Engineer: The target is a DUF1540 domain-containing protein from Eubacteriales: MPKLNCCANNCTHNSENYCCRNQIDVGGENATHSGGTCCESFQESDGSFTNSIQSPNTNLSIACNATNCIHNSNCQCDAESVSVSGVSACTSEQTECSSFYAR

The starting minibinder is: RSRREEVELIRRRMLARRGRIDTKETEDAKGRFVRARARAGRRRLELHAALLRYGGEARLNVYDNGRRRRATAAEAERALAELDRLAALQ

Computed backbone of the complex, before any changes:
């Protein structure tokens, strides 16, 4: 399971650049570069309603539709570490997998 | 009418509701984005429109109580109507 660093600081699942989900979905089926990908599990925080109990994960399952990525194995990411960018994103499409490498 | 033209129309209609519905518009290197949201009681609804520079793609997504779904233009129009209704219940 990859180690994830997530810079999407407006995501309700983000805790100090860790993700509180056990699995995320990365989209970008026809992506030829990182900008064609996004975290489909992104959800914009609504402020004071994000103080529920959450367990941040250093490693998690990453399902990924970007089959052109060298790390993609049967729609699952097999990289040792993954970075997701998207500082100040308010929608999923403003995030991206910065670890994407086209074949 | 192309998919991108449909999404642009939805985006404009979302922006027309600014002030009545919680609406945010942003633009960055990936494209132009609008999301509109409302909640009443236990219902939370969001509509997101994205006009991506990459490949000229355009997308609509609906979040219904946090559950994300890719939407057609018709589904987005229905979501806008529901957002109006939820916003009026404040």
């Amino acid at each position: 399971m990859p180690k994830l660093n997530c810079c999407a600081n407006n995501c309700t699942h983000n805790s100090e650049n860790y993700c509180c989900r056990n699995q995320i979905d990365v989209g970008g089926e026809n992506a030829t570069h990182s900008g064609g990908t996004c975290c489909e599990s992104f959800q914009e925080s609504d402020g004071s309603f994000t103080n529920s109990i959450q367990s941040p994960n250093t490693n998690l399952s990453i399902a990924c539709n970007a089959t052109n990525c060298i790390h993609n194995s049967n729609c699952q990411c097999d990289a040792e570490s993954v970075s997701v960018s998207g500082v100040s994103a308010c929608t999923s499409e403003q995030t991206e997998c910065s670890s994407f490498y086209a074949r | 009418r192309s998919r991108r033209e449909e999404v642009e129309l939805i985006r404009r209609r979302m922006l027309a509701r600014r002030g009545r519905i919680d609406t945010k518009e942003t633009e960055d290197a990936k494209g132009r984005f609008v999301r509109a949201r409302a909640r009443a009681g236990r219902r939370r609804l969001e509509l997101h429109a994205a006009l991506l520079r990459y490949g000229g793609e355009a997308r609509l997504n609906v979040y219904d109580n946090g559950r994300r779904r890719r939407a057609t233009a018709a589904e987005a129009e229905r979501a806008l109507a529901e957002l109006d209704r939820l916003a009026a219940l404040q």

Analyst: All structures and binding effects discussed here are computed, not measured.

Engineer: Binder H48 rests on target T91, while binder Y54 hydrogen-bonds to target T32 and touches H33 and G36. Is the H48L, Y54W variant a poorer binder?

Analyst: Yes, a far poorer one is predicted, with no reliable pose. Losing polar groups or adding bulk may be responsible, but the substitutions cannot be separated.

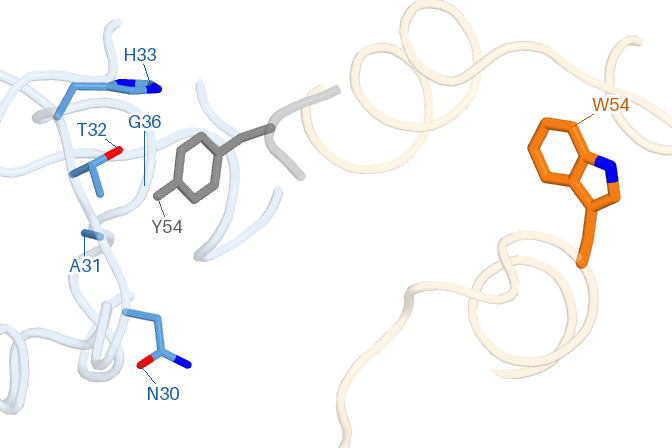
Y54W overlaid on the earlier pose near target T32 and H33, with the old side chain gray, the new orange and target residues blue. Only one of the repeated predictions is pictured each time, with dashes for its possible hydrogen bonds; the text follows the consensus of the predictions, so the two can differ.

Engineer: Binder A50, on strand 3, lies against target E93. What happens to binding with A50S?

Analyst: It is predicted to rise, making this the parent sequence. Serine keeps that contact, binder H48 gains a hydrogen bond to target T91, and binder Y54 loses its bonds to target T32. A small polar residue may suit the neighboring carboxylate.

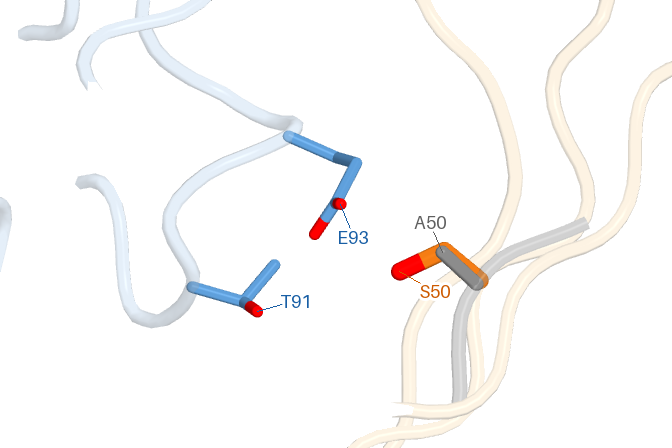
A50S beside target T91 and E93.

Engineer: Binder K30 hydrogen-bonds to the target backbone at G35, T37, E93 and T95. Binder F33 covers target T91, E93 and Q94, and binder S50 and L52 also meet E93. Rate K30Q, F33R, S50N, L52A: helps, hurts or neutral?

Analyst: It hurts badly in the prediction, leaving no credible pose. Changing so much around target E93 probably disrupts both packing and hydrogen bonding.

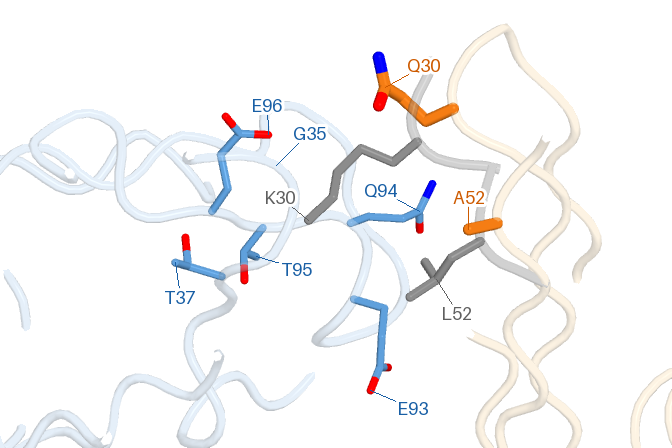
K30Q and L52A overlaid on the earlier pose near target G35, T37 and E93.

Engineer: On strand 1, binder K24 pairs with target E44 and touches C90, and binder D28 hydrogen-bonds to target Q94. Does K24E with D28N make a better or worse binder?

Analyst: A worse one, as modelled. Neither new residue holds a contact, and the pose shifts. Glutamate may be repelled by target E44, though its effect is not isolated.

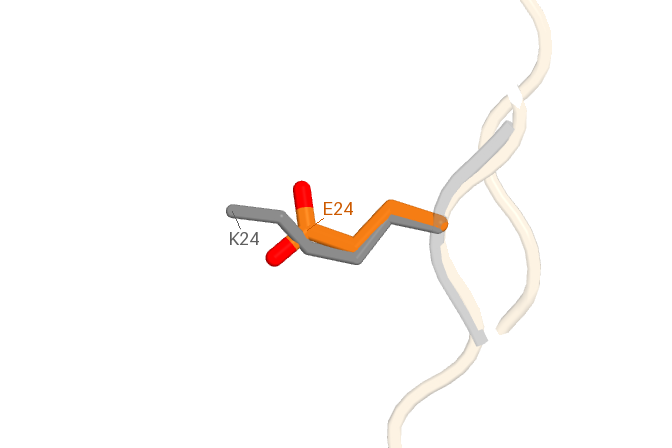
K24E with the old binder overlaid on the new pose and no target residue near enough to draw.

Engineer: Binder F33 and S50 contact target E93, which binder R70 grazes, and the backbone of binder G66 bonds to target Q43. How would F33D, S50W, G66H and R70K change the interaction?

Analyst: They are expected to weaken it greatly, and no dependable pose emerges. An acid and a bulky ring beside target E93 could cause repulsion and crowding.

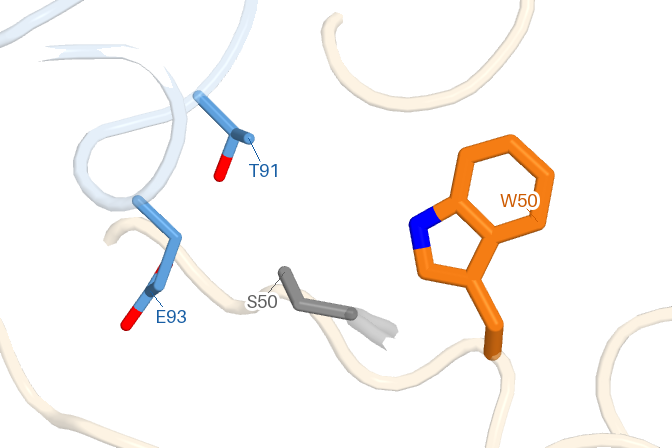
S50W overlaid on the earlier pose beside target T91 and E93.

Engineer: Is F33W alone, changing the binder's ring over target T91, E93 and Q94, a downgrade from the parent sequence?

Analyst: Yes, a large predicted downgrade, without a trustworthy pose. Tryptophan is still aromatic, so this strand 2 site seems sensitive to size and shape.

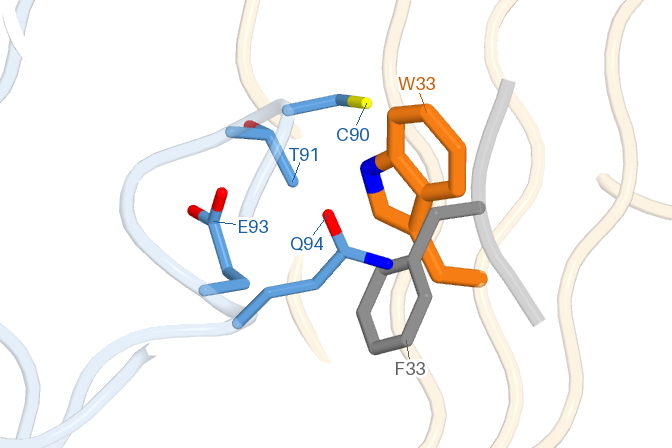
F33W among target C90, T91, E93 and Q94.

Engineer: Binder K24 and R35 form salt bridges with target E44, while binder L52 and Y54 touch target E93 and H33 respectively. Is K24Q, R35L, L52Y, Y54W a poorer binder?

Analyst: Yes, much poorer by prediction, with no settled placement. Removing positive partners of target E44 may contribute, as may the larger rings.

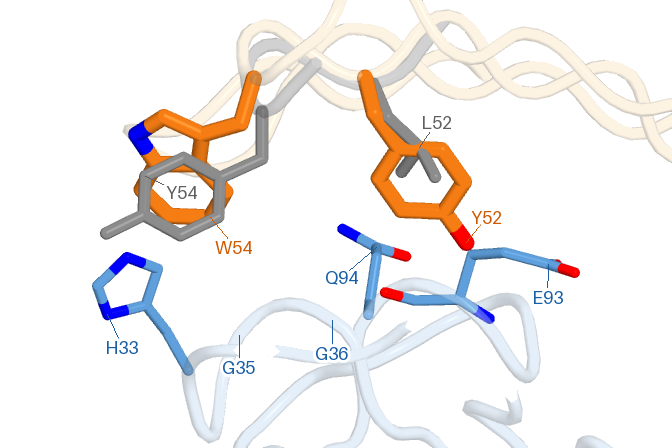
Y54W and L52Y overlaid on the earlier pose near target H33, G35 and E93.

Engineer: Binder K30 bonds to the target backbone, and binder R59 forms a salt bridge with target E93. What happens with K30M and R59L?

Analyst: Computed binding drops steeply, and the pose is uncertain. A likely reason is that these hydrophobic side chains supply neither hydrogen bonds nor positive charge.

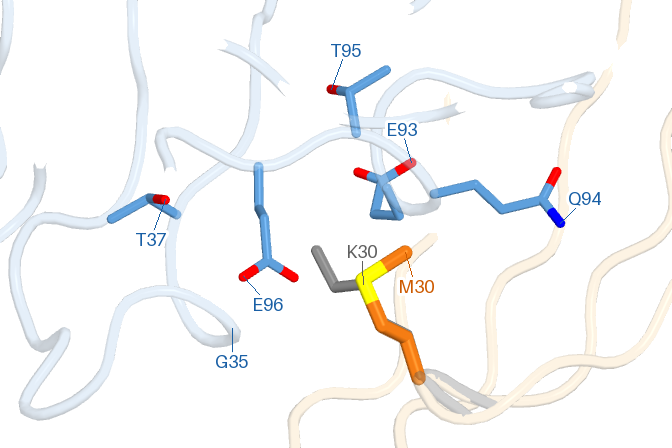
K30M overlaid on the earlier pose near target G35, T37, E93 and T95.

Engineer: Binder F33 and R59 lie against target E93, and binder R35 and R37 pair with target E44. How do you rate F33G, R35T, R37W, R59V?

Analyst: It is predicted to hurt severely, giving no convincing complex. Losing the ring and the arginines plausibly removes both packing and attraction to this acidic surface.

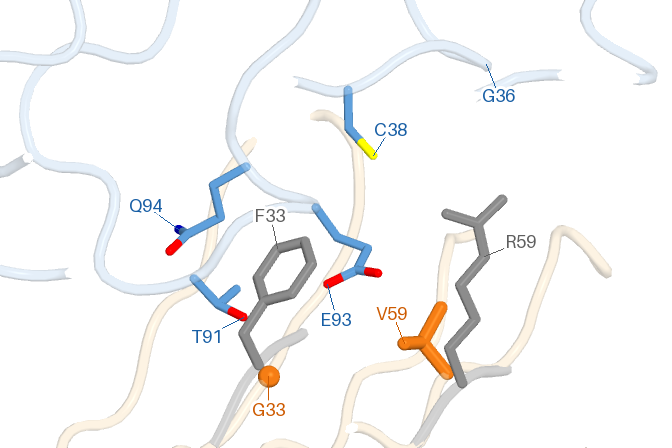
R59V and F33G overlaid on the earlier pose near target T91, E93 and Q94.

Engineer: K30Y and F33R replace the binder's backbone-binding lysine and its ring over target E93 and Q94. Better or worse?

Analyst: Far worse, as computed, with no reliable pose. Tyrosine probably cannot reach several backbone carbonyls as lysine's ammonium group does, and arginine may pack poorly in the ring's place.

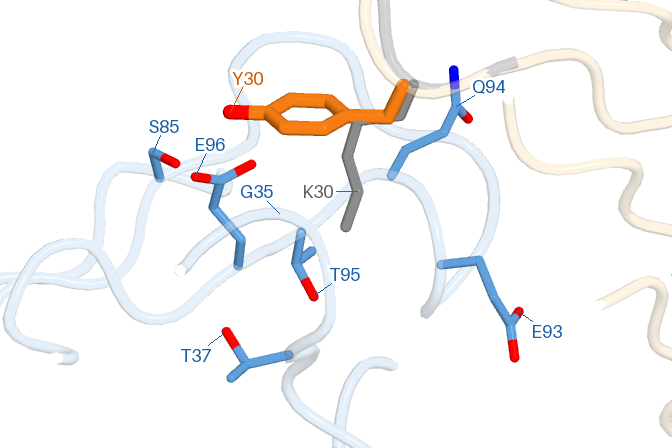
K30Y overlaid on the earlier pose near target G35, T37, E93 and T95.

Engineer: Binder Y54 touches target H33, and binder N61 hydrogen-bonds to target E93. How would Y54H with N61K change the interaction?

Analyst: The prediction is a much weaker one. Binder H54 keeps its contact, and binder K61 forms salt bridges with target E40 and E93 and bonds to S92. However, binder R68 loses its bridge to target E93, and binder F33 and H48 lose contacts with target T91. The new lysine may displace existing interactions, though Y54H could also be responsible.

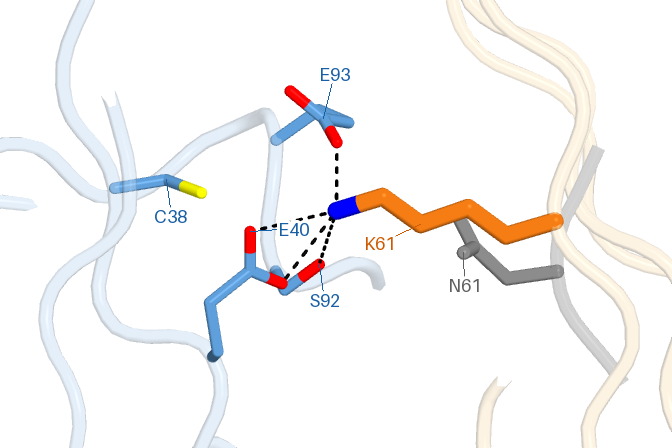
N61K near target E40, S92 and E93.

Engineer: Binder F33 covers target T91, E93 and Q94, and binder R35 pairs with target E44. Is F33M with R35A a downgrade?

Analyst: Yes, a severe one is expected, and the pose is unresolved. Flexible methionine may be a poor substitute for a flat ring, and alanine cannot form the salt bridge.

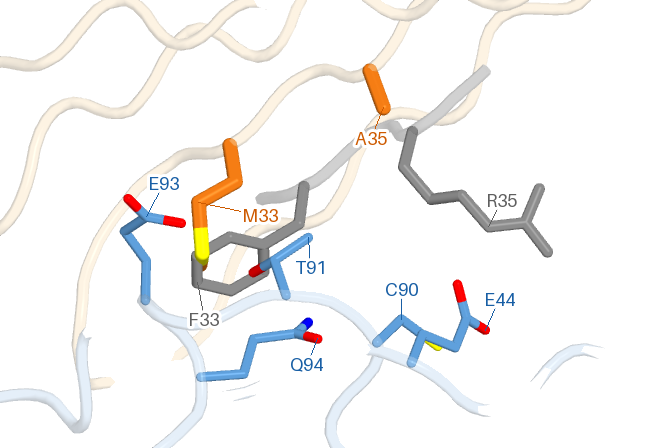
F33M and R35A near target E44, T91, E93 and Q94.

Engineer: Binder Y63 only brushes target F42 and S92. Binder R68 rests on target E40 and pairs with E93. Is Y63V with R68K a poorer binder?

Analyst: No, it is predicted to bind better and becomes the parent sequence. Binder V63 has no lasting contact, while binder K68 forms a salt bridge with target E40 and hydrogen-bonds to its backbone and to target S92. Lysine's compact tip may fit there better, though removing the tyrosine could also help.

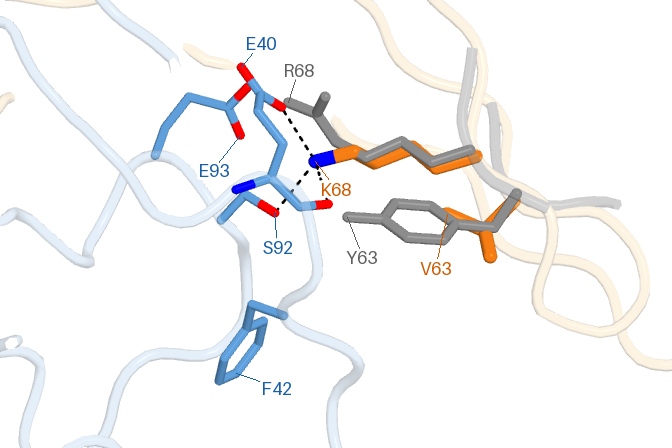
R68K and Y63V near target E40, F42, S92 and E93.

Engineer: Binder L52 now just grazes target E93. What happens with L52N?

Analyst: Predicted binding goes down. Asparagine bonds to the backbone of target G35, but binder K24 loses its bridge to target E44, and binder T26 and D28 lose their bonds to target Q94. The new bond may not repay the cost of removing water from an amide.

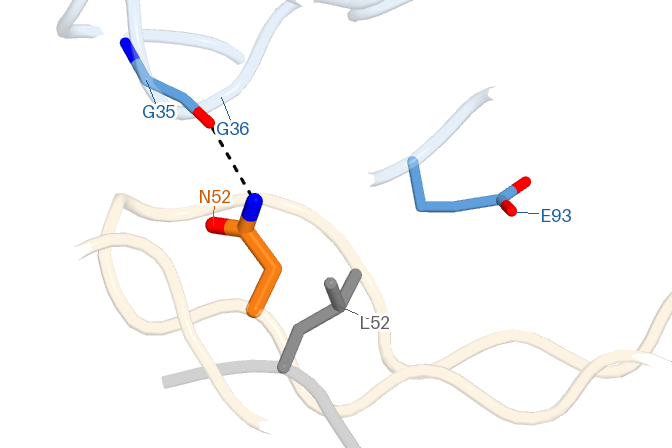
L52N beside target G35, G36 and E93.

Engineer: Binder D28 hydrogen-bonds to target Q94, while binder E8, I21 and A29 have no stable target contacts. Rate E8R, I21L, D28T, A29S.

Analyst: It helps, as modelled, and becomes the parent sequence. None of the new residues holds a target contact. Binder T26 now rests against target Q94 instead of bonding to it, and binder K24 loses its salt bridge, so those polar links appear dispensable. The contacts do not explain the gain.

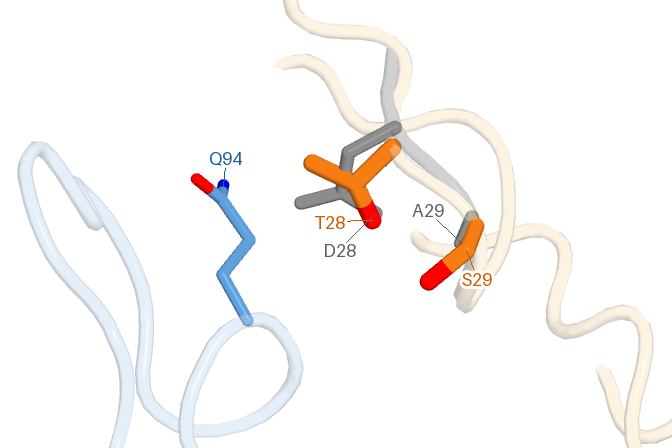
D28T and A29S near target Q94.

Engineer: Binder K24 touches target C90, binder F33 covers target E93 and Q94, and binder R39 pairs with target D46. Binder Y54 now bonds to target N30 and T32 and lies against A31, H33 and G36. Is K24E, F33L, R39Q, Y54T better or worse?

Analyst: Far worse in the prediction, with no dependable pose. Lost aromatic packing and reduced positive charge are both plausible causes.

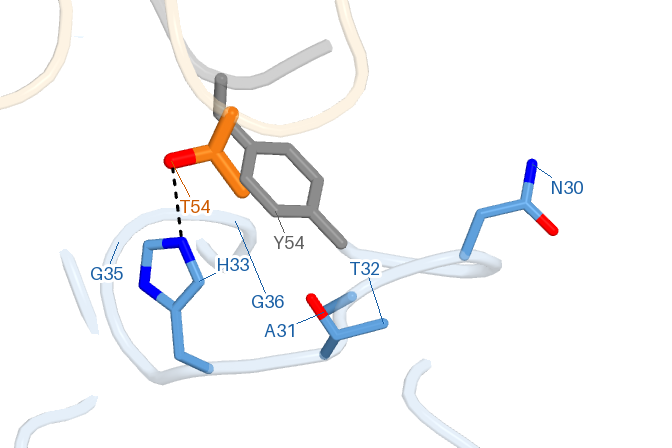
Y54T near target N30, A31, T32, H33 and G36.

Engineer: Which design is best overall?

Analyst: The one carrying A50S, Y63V, R68K, E8R, I21L, D28T and A29S, predicted to be far better than the start: RSRREEVRLIRRRMLARRGRLDTKETETSKGRFVRARARAGRRRLELHASLLRYGGEARLNVVDNGRKRRATAAEAERALAELDRLAALQ

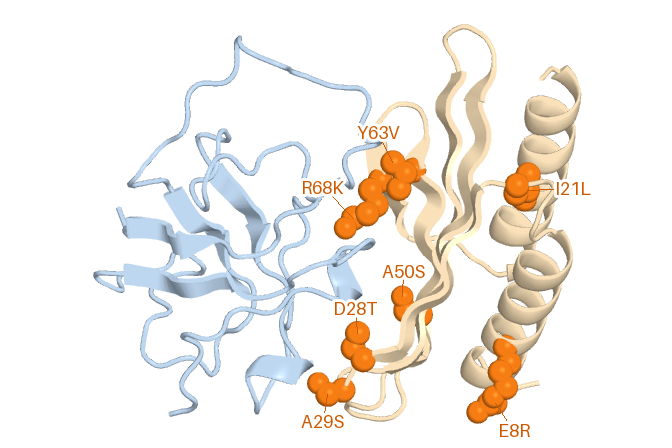
The final complex, with the target pale blue, the binder pale orange and side chains that differ from the start as orange spheres.

Engineer: What does this target want from a binder?

Analyst: The predictions favor phenylalanine at binder position 33, over target E93 and Q94, with a small serine at binder position 50. They favor positive partners for the target's acids: binder R35 and R37 for E44, binder R39 for D46, binder R59 for E40 and E93, and binder K68 for E40. Binder K30 and Y54 hydrogen-bond to the target backbone, binder N61 bonds to target E93, and binder H48 rests on target T91. Support for these charged and polar positions comes from contacts and combined substitutions, so their individual importance is less certain.

The predictions argue against enlarging binder F33, putting asparagine at binder position 52, or stripping positive charge from the interface. An added salt bridge or hydrogen bond does not by itself ensure better predicted binding.